The target is a lumazine-binding protein from Flavobacteriaceae.

Target sequence: MQRITIDATGKASIREQDFDEFLKALVSIPKTVTFKETIKSYSIQIDGPMANVWTPYEFSRDGKVDHCGVNSFQLFKDGENWKIIYIIDTGLKDGCARGEN

Starting antibody Fv, numbered sequentially along each chain: VH: DVQLQESGPSLVKPSQTLSLTCSVTGDSVYSNNWSWIRKFPGNRLEYMGYVGFRGFIYYNPSLKSRISITRDTSKNQYYLDLNSVTTEDTATYYCANMTLEYWGQGTLVTVSA VL: DIVLTQSPATLSVTPGNSVSLSCRASQSVKKYLHWYQQKSHESPRLLIKAATELLSGIPSRFSGSGSGTDFTLSINSVETEDFGMYFCQQIDSSPDTFGGGTKLEIK

In silico complex, binder last:
Amino acid sequence: MQRITIDATGKASIREQDFDEFLKALVSIPKTVTFKETIKSYSIQIDGPMANVWTPYEFSRDGKVDHCGVNSFQLFKDGENWKIIYIIDTGLKDGCARGEN
Amino acid sequence: DVQLQESGPSLVKPSQTLSLTCSVTGDSVYSNNWSWIRKFPGNRLEYMGYVGFRGFIYYNPSLKSRISITRDTSKNQYYLDLNSVTTEDTATYYCANMTLEYWGQGTLVTVSA
Amino acid sequence: DIVLTQSPATLSVTPGNSVSLSCRASQSVKKYLHWYQQKSHESPRLLIKAATELLSGIPSRFSGSGSGTDFTLSINSVETEDFGMYFCQQIDSSPDTFGGGTKLEIK
């Protein structure tokens, strides 16, 4: 999977991340950690065995939104199951939706 | 139980890179968000930055051009690199989880000629 | 950056008496203020989250109050193990910032 990062000058770049290691991390999150990813919406397009999903998200630490962004998923229908074949996302510390005060 | 331990040099010369390692036990370095904090002489604490389990990285703007935080899953470690140090970077450095519930013991790094 | 001002800088107390430590923010941090204890030769220890939430394993003589810009850590009937430094931290606005600390010492 990949992440789009934006530097202080507004330039975007791509960082690589191992997809299998990311999935292993998700299933091993300890109960003592208080963080949460919230999916705000889903936009889905399907063409036969191919799909893409656009999901705005927020990441929270101790009930406070820490950063936000969008996940872009590419999926392949392998038999009866949809499989994620690619993920790219963005992450933004500032400019998240104004929520609760 | 999660345990964190800092390791690295206790003395670094000005203009060099300060490099520290945090060894994590009781948790996977990939499954949590991990931070570095430092405490200056005079009891001033500074949140330096973190690396998230999804790979999101945050650096305190005061350090952005000099700081790097990285991970190595095969060793279950994460790292601090602070470039171009001065005597003002003399501090006790702590590794911790992002929410600061688990702290390492801290390591004093002195920057001196 | 949000400045957190802790007062007093040093507080001398006889064990058994109660104390209150102040943390004032330069702008509202809502409830997003944490309290830490650091004893000599130890790492900081999180006591209270979100102004009022006492962590598991922390003695009930500790309590937190306040919101917005004015926050208080109270210790009812101070014990000898309570002496040390106390820090507040805000997480409402990046960068996270800490107060300068209050030293609690034996009178």
């Amino acid at each position: 999977m990949q992440r789009i990062t934006i530097d202080a000058t507004g330039k975007a770049s791509i960082r690589e991340q191992d997809f299998d290691e990311f999935l292993k991390a998700l299933v091993s999150i300890p109960k003592t950690v208080t963080f949460k990813e919230t999916i705000k919406s889903y936009s889905i397009q399907i063409d036969g065995p191919m799909a893409n999903v656009w999901t705005p998200y927020e990441f929270s630490r101790d009930g406070k939104v820490d950063h936000c962004g969008v996940n872009s998923f590419q999926l392949f229908k392998d038999g009866e199951n949809w499989k994620i074949i690619y993920i790219i996302d963005t992450g933004l510390k500032d400019g998240c939706a104004r929520g609760e005060n | 139980d999660v345990q964190l331990q800092e390791s690295g040099p206790s003395l670094v010369k000005p203009s060099q890179t300060l490099s520290l390692t945090c060894s994590v036990t009781g948790d996977s370095v990939y499954s949590n968000n991990w931070s570095w904090i430092r405490k200056f002489p005079g009891n001033r604490l500074e949140y330096m930055g973190y690396v998230g389990f999804r790979g999101f990285i945050y650096y305190n703007p005061s350090l952005k051009s000099r700081i790097s935080i990285t991970r190595d899953t095969s060793k279950n470690q994460y790292y601090l690199d602070l470039n171009s140090v001065t005597t003002e970077d003399t501090a006790t450095y702590y590794c911790a989880n992002m929410t600061l519930e688990y702290w390492g013991q801290g390591t004093l790094v002195t920057v001196s000629a | 950056d949000i400045v957190l001002t802790q007062s007093p800088a040093t507080l001398s107390v006889t064990p058994g008496n109660s104390v209150s430590l102040s943390c004032r923010a330069s702008q509202s941090v809502k409830k997003y203020l944490h309290w830490y204890q650091q004893k000599s030769h130890e790492s900081p220890r999180l006591l209270i989250k979100a102004a009022t939430e006492l962590l598991s394993g922390i003695p009930s003589r500790f309590s937190g109050s306040g919101s917005g810009t004015d926050f208080t850590l109270s210790i009812n009937s101070v014990e000898t193990e309570d002496f040390g430094m106390y820090f507040c931290q805000q997480i409402d606005s990046s960068p996270d910032t800490f107060g300068g600390g209050t030293k609690l010492e034996i009178k």

All structures and binding outcomes here are computed predictions, and none has been checked by experiment.

## Mutant 1

Y102D in CDR-H3 and D96T in CDR-L3 together make predicted binding weaker. They remove a ring from H:Tyr102 and a charge from L:Asp96 (H: and L: mark the heavy and light chains; target residues have no prefix). Neither antibody docks reliably, so contacts cannot explain the loss. The starting Fv remains the working design.

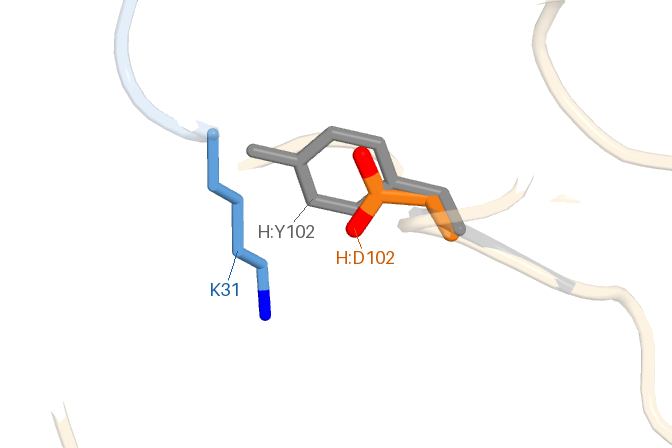
H:Y102D is shown with target Lys31, with the old side chain in gray, the new one in orange and the target in blue. Here and below, any dashes link polar atoms that lie close in one sampled model; only those that persist from model to model count as bonds in the text.

## Mutant 2

With H:Y30I in CDR-H1 and H:E101L in CDR-H3, computed binding is about the same. Both positions become aliphatic, but the binding mode stays uncertain, and neither substitution is kept.

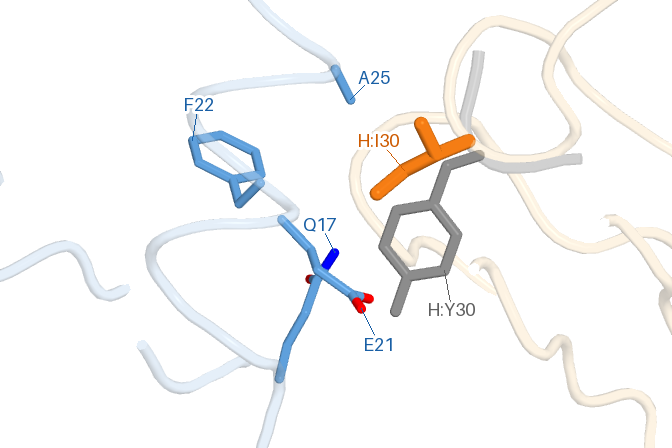
H:Y30I is shown with target Gln17, Glu21, Phe22 and Ala25.

## Mutant 3

Combining H:N33R in CDR-H1 with H:Y50R in CDR-H2 is predicted to impair binding. The pair adds two long, positive side chains, but there is no dependable structure from which to read their effect. It is dropped.

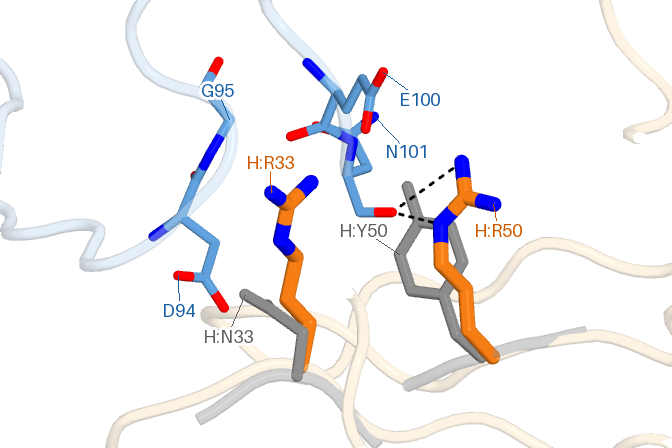
H:N33R and H:Y50R are shown with target Asp94, Gly95, Glu100 and Asn101.

## Mutant 4

H:Y58S in CDR-H2 and H:E101D in CDR-H3 leave predicted binding essentially unchanged. Shortening these side chains does not settle where the antibody sits, and the working design is still the starting Fv.

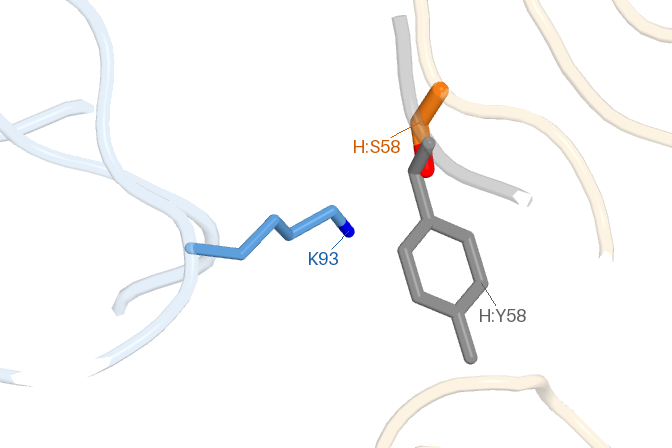
H:Y58S is shown with target Lys93.

## Mutant 5

When H:R54K in CDR-H2 is paired with H:M98W in CDR-H3, computed binding goes up. A well-defined complex now emerges. H:Lys54 lies against Phe22, forms salt bridges with Glu37 and Asp89 and hydrogen-bonds to Asn71, although it also comes near the positive Arg3. H:Trp98 rests against the strand residues Phe35, Phe59, Ser60, Arg61 and Asp66.

A broad, rigid indole plausibly covers this mixed aromatic and polar surface better than flexible methionine, but the credit cannot be divided between the substitutions. Both enter the working design.

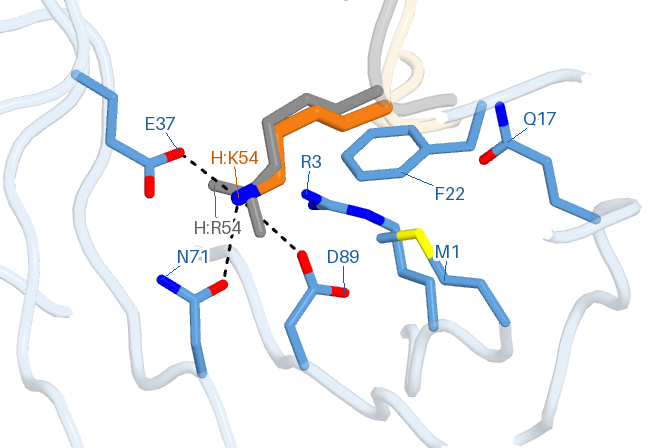
H:R54K is shown with target Arg3, Phe22, Glu37, Asn71 and Asp89.

## Mutant 6

H:S31A in CDR-H1 and H:W98N in CDR-H3 make predicted binding much weaker. In the working design, H:Ser31 touches Ser28 and Ile29, while H:Trp98 covers the patch around Phe35 and Phe59. The mutant no longer docks reliably. Asparagine may be too small and polar to replace the indole, though the lost serine hydroxyl could also matter. Both are discarded.

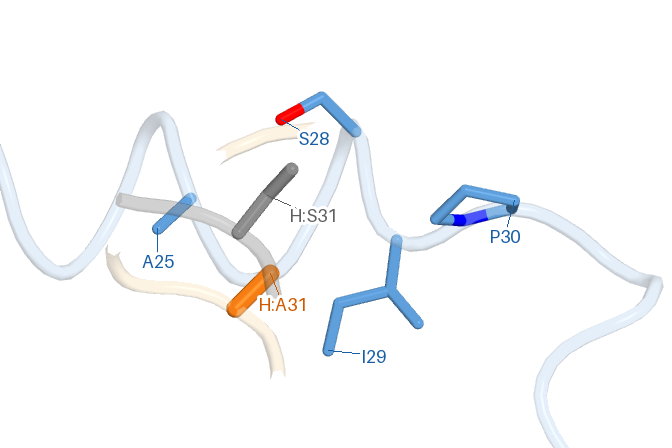
H:S31A is shown with target Ala25, Ser28, Ile29 and Pro30.

## Mutant 7

With H:G55E in CDR-H2 and L:H34Q in CDR-L1, computed binding goes down sharply. Beforehand, the H:Gly55 backbone hydrogen-bonds to Arg15, and L:His34 to Asp62; afterwards, the complex is poorly defined. A side chain at H:55 may crowd or reshape the loop, and glutamine may not reproduce the histidine's bond. Neither is kept.

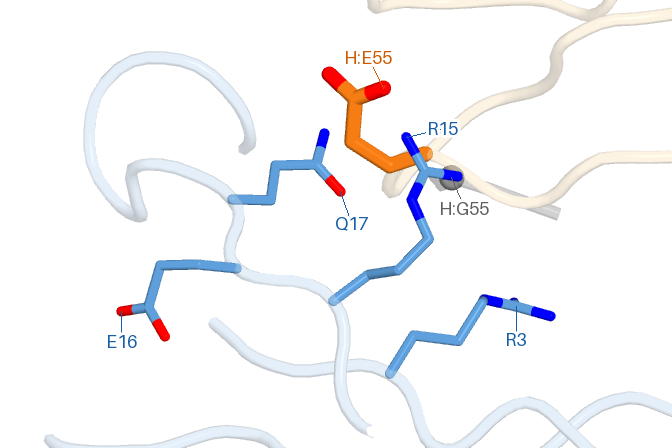
H:G55E is shown with target Arg3, Arg15, Glu16 and Gln17.

## Mutant 8

H:G55S in CDR-H2 plus L:D92P in CDR-L3 is predicted to impair binding severely. L:Asp92 holds Lys64 through a salt bridge and a backbone hydrogen bond, whereas proline has neither a charge nor a backbone NH. The glycine that bonds to Arg15 is also replaced again, so either change could explain why the binding mode becomes uncertain. The working design stands.

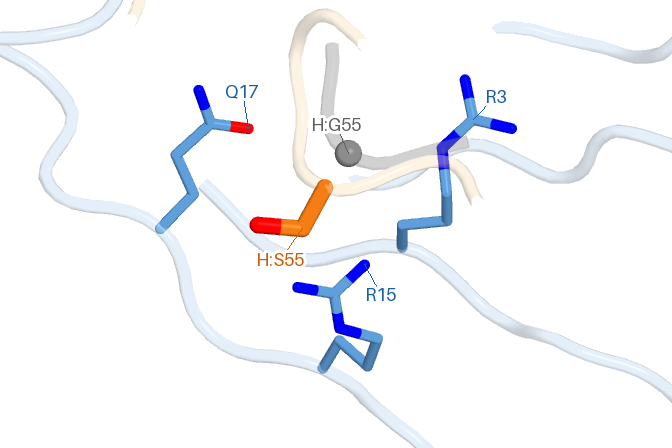
H:G55S is shown with target Arg3, Arg15 and Gln17.

## Mutant 9

For H:W98D in CDR-H3 with L:S94D in CDR-L3, predicted binding is far weaker. The tryptophan's packing and the hydrogen bond from L:Ser94 to Lys93 give way to an unreliable model. Aspartate at H:98 would put a small anion beside phenylalanines and Asp66. Like mutant 6, this suggests a need for the large ring without isolating it. The pair is dropped.

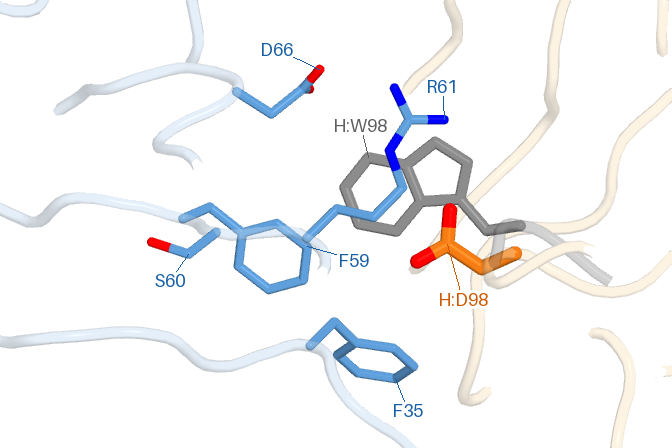
H:W98D is shown with target Phe35, Phe59, Ser60, Arg61 and Asp66.

## Mutant 10

H:D27T in CDR-H1 and L:S94T in CDR-L3 hardly change computed binding. Packing between H:Asp27 and Pro30 and the bond from L:Ser94 to Lys93 both dwindle to glancing contacts, and H:Ile57 loses touch with Arg15. These interactions appear to contribute little at this stage. The substitutions are not carried forward.

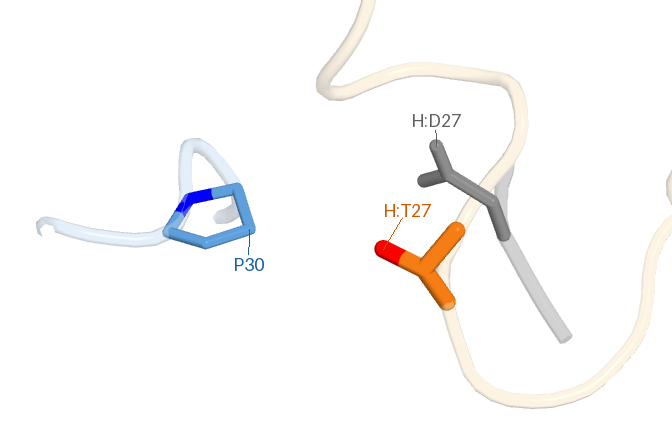
H:D27T is shown with target Pro30.

## Mutant 11

The single substitution H:N32F in CDR-H1 sends computed binding steeply down. H:Asn32 only grazes Val33 and Phe35, yet phenylalanine here leaves no dependable complex. Light contact need not mean spare room: the ring may not fit, or the amide may help shape the loop. Asparagine stays.

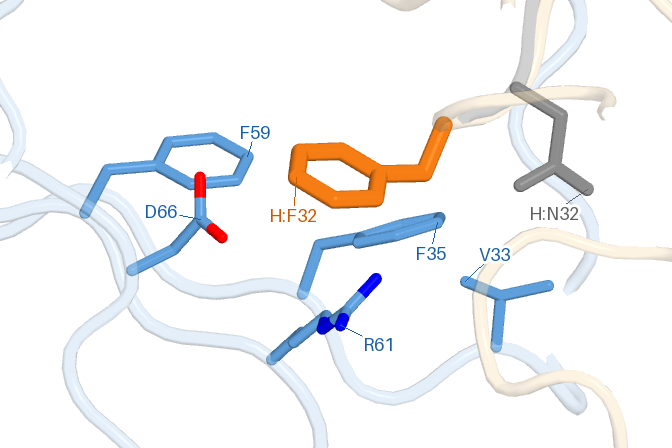
H:N32F is shown with target Val33, Phe35, Phe59, Arg61 and Asp66.

## Mutant 12

H:N33F in CDR-H1 and H:F53Y in CDR-H2 make predicted binding stronger. Where H:Asn33 merely brushes Phe35 and Phe59, H:Phe33 packs against both and against His67. H:Tyr53 retains its predecessor's contacts with Phe35 and Phe59 while trading Leu26 and Ile29 for Ala25.

Elsewhere, H:Val2 meets Thr32, and H:Asp27 lies against Lys31 and bonds to its backbone. H:Ser31 loses Ile29, and H:Lys54 loses both its Asn71 bond and its close approach to the charge of Arg3. Fuller aromatic packing is a likely source of the gain, though neither substitution is tested alone. Both join the working design.

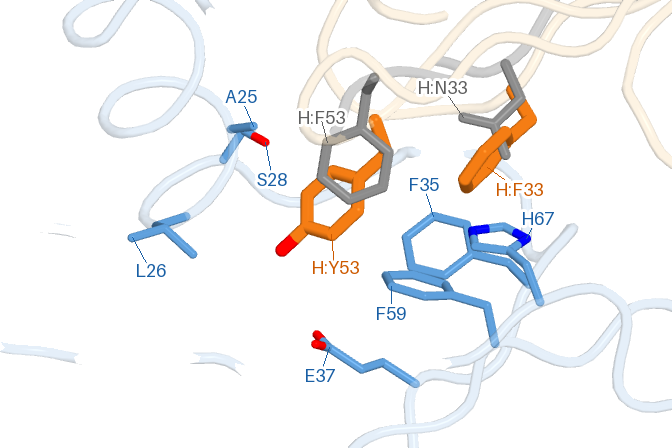
H:N33F and H:F53Y are shown with target Ala25, Leu26, Phe35, Phe59 and His67.

## Mutant 13

On its own, H:Y30I in CDR-H1 is predicted to improve binding greatly. Tyrosine contacts only Lys24, whereas isoleucine fits against Glu21, Lys24 and Ala25 on a target helix, and framework H:Thr73 gains a hydrogen bond to Glu21. The compact, branched side chain probably lets the helix sit closer.

The same substitution brings no gain in mutant 2, perhaps because that antibody lacks a settled binding mode or because H:E101L offsets it. This time it is kept.

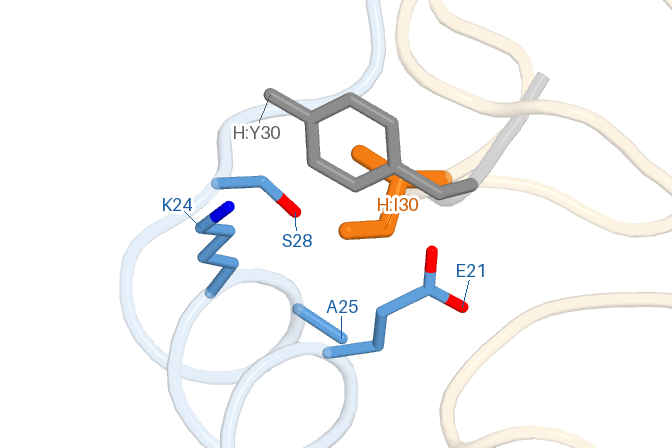
H:Y30I is shown with target Glu21, Lys24, Ala25 and Ser28.

## Mutant 14

After L:K31E in CDR-L1, predicted binding stays about level. The lysine only skims Asn101, and the glutamate makes no lasting target contact, which probably explains why a charge reversal matters so little. The working design retains lysine.

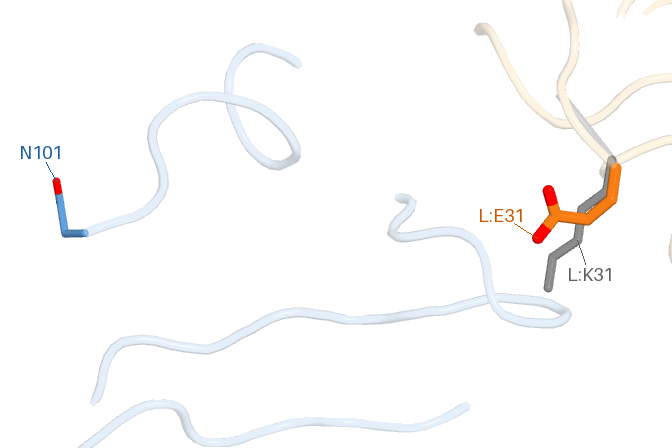
L:K31E is shown with target Asn101.

## Mutant 15

H:Y53F and H:K54R restore the starting CDR-H2 residues, and computed binding goes down. Phenylalanine touches Ala25, Phe35 and Phe59 just as tyrosine does. Arginine keeps the lysine's contacts and adds an Asp89 salt bridge and an Asn71 hydrogen bond, but brings its charge near Arg3. That repulsion or the missing hydroxyl may outweigh the new bonds; the contacts do not settle it. Neither reversion is adopted.

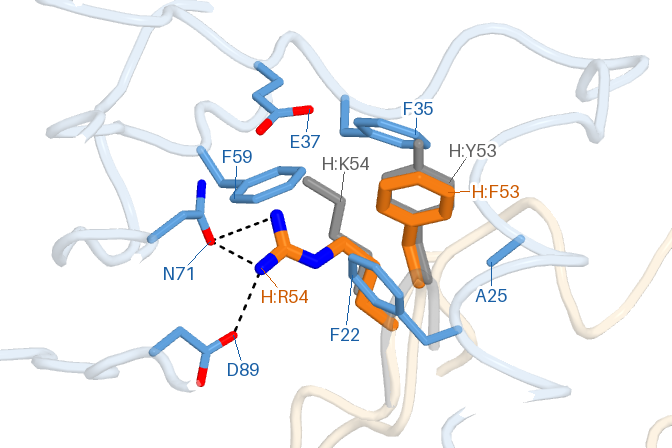
H:Y53F and H:K54R are shown with target Phe22, Ala25, Phe35, Glu37, Phe59, Asn71 and Asp89.

## Mutant 16

With L:I91E in CDR-L3, predicted binding is much weaker. Glutamate preserves the isoleucine's packing against Arg61 and even adds a salt bridge, but the heavy-chain contacts shift. H:Phe33 loses His67, and H:Tyr50 loses its packing with Asp66 and its bond to His67. In exchange, H:Trp98 touches Phe59, and the backbones of H:Lys54 and H:Gly55 bond to Gln17 and Arg15, respectively.

Arg61 already pairs with L:Asp96, so burying another carboxylate there may cost more than it returns. Isoleucine stays.

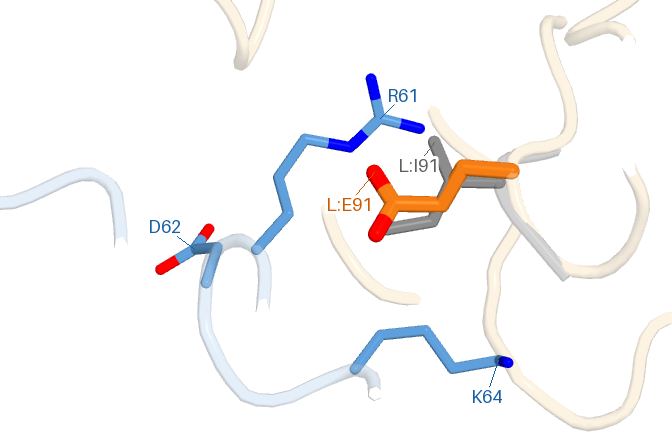
L:I91E is shown with target Arg61, Asp62 and Lys64.

## What the predictions favor

The best design is mutant 13, with far stronger predicted binding than the starting Fv and a confidently modelled interface. It carries H:Y30I, H:N33F, H:F53Y, H:R54K and H:M98W, with the light chain unchanged.

Final sequence: VH: DVQLQESGPSLVKPSQTLSLTCSVTGDSVISNFWSWIRKFPGNRLEYMGYVGYKGFIYYNPSLKSRISITRDTSKNQYYLDLNSVTTEDTATYYCANWTLEYWGQGTLVTVSA VL: DIVLTQSPATLSVTPGNSVSLSCRASQSVKKYLHWYQQKSHESPRLLIKAATELLSGIPSRFSGSGSGTDFTLSINSVETEDFGMYFCQQIDSSPDTFGGGTKLEIK

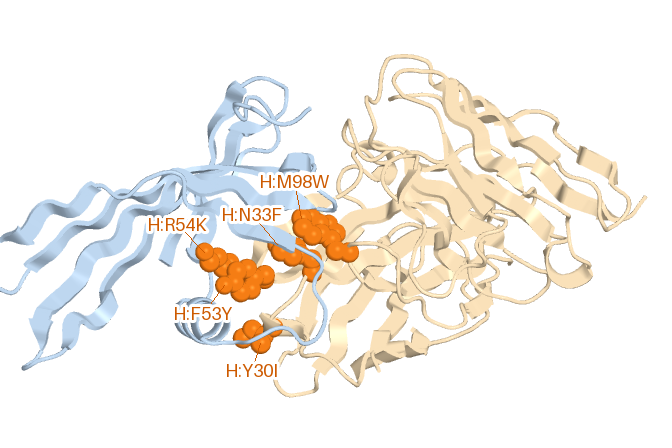
The whole final complex is shown with the target in pale blue, the antibody in pale orange and side chains that differ from the start as orange spheres.

The predictions favor aromatic side chains over the target patch formed by Phe35, Phe59 and His67, supplied by H:Phe33, H:Tyr53, H:Trp98 and the untested H:Phe56. Against the helix at Glu21, Lys24 and Ala25, they favor a compact aliphatic residue at H:30, the only gain traced to a single substitution.

Complementary polar groups surround this core in the model. H:Lys54 pairs with Glu37, L:Asp96 with Arg61, L:Asp92 with Lys64, and L:His34 and L:Lys49 with Asp62. Tyrosine and lysine at H:53 and H:54 are preferred, as a pair, to phenylalanine and arginine, while L:31 tolerates either charge.

The predictions argue most directly against a bulky ring at H:32 and an acid at L:91, where a small polar residue and a hydrophobic one, respectively, fare much better. Paired substitutions also caution against shrinking H:Trp98, replacing H:Gly55 or putting proline at L:92. An extra salt bridge does not ensure stronger computed binding, especially when the surrounding packing is disturbed.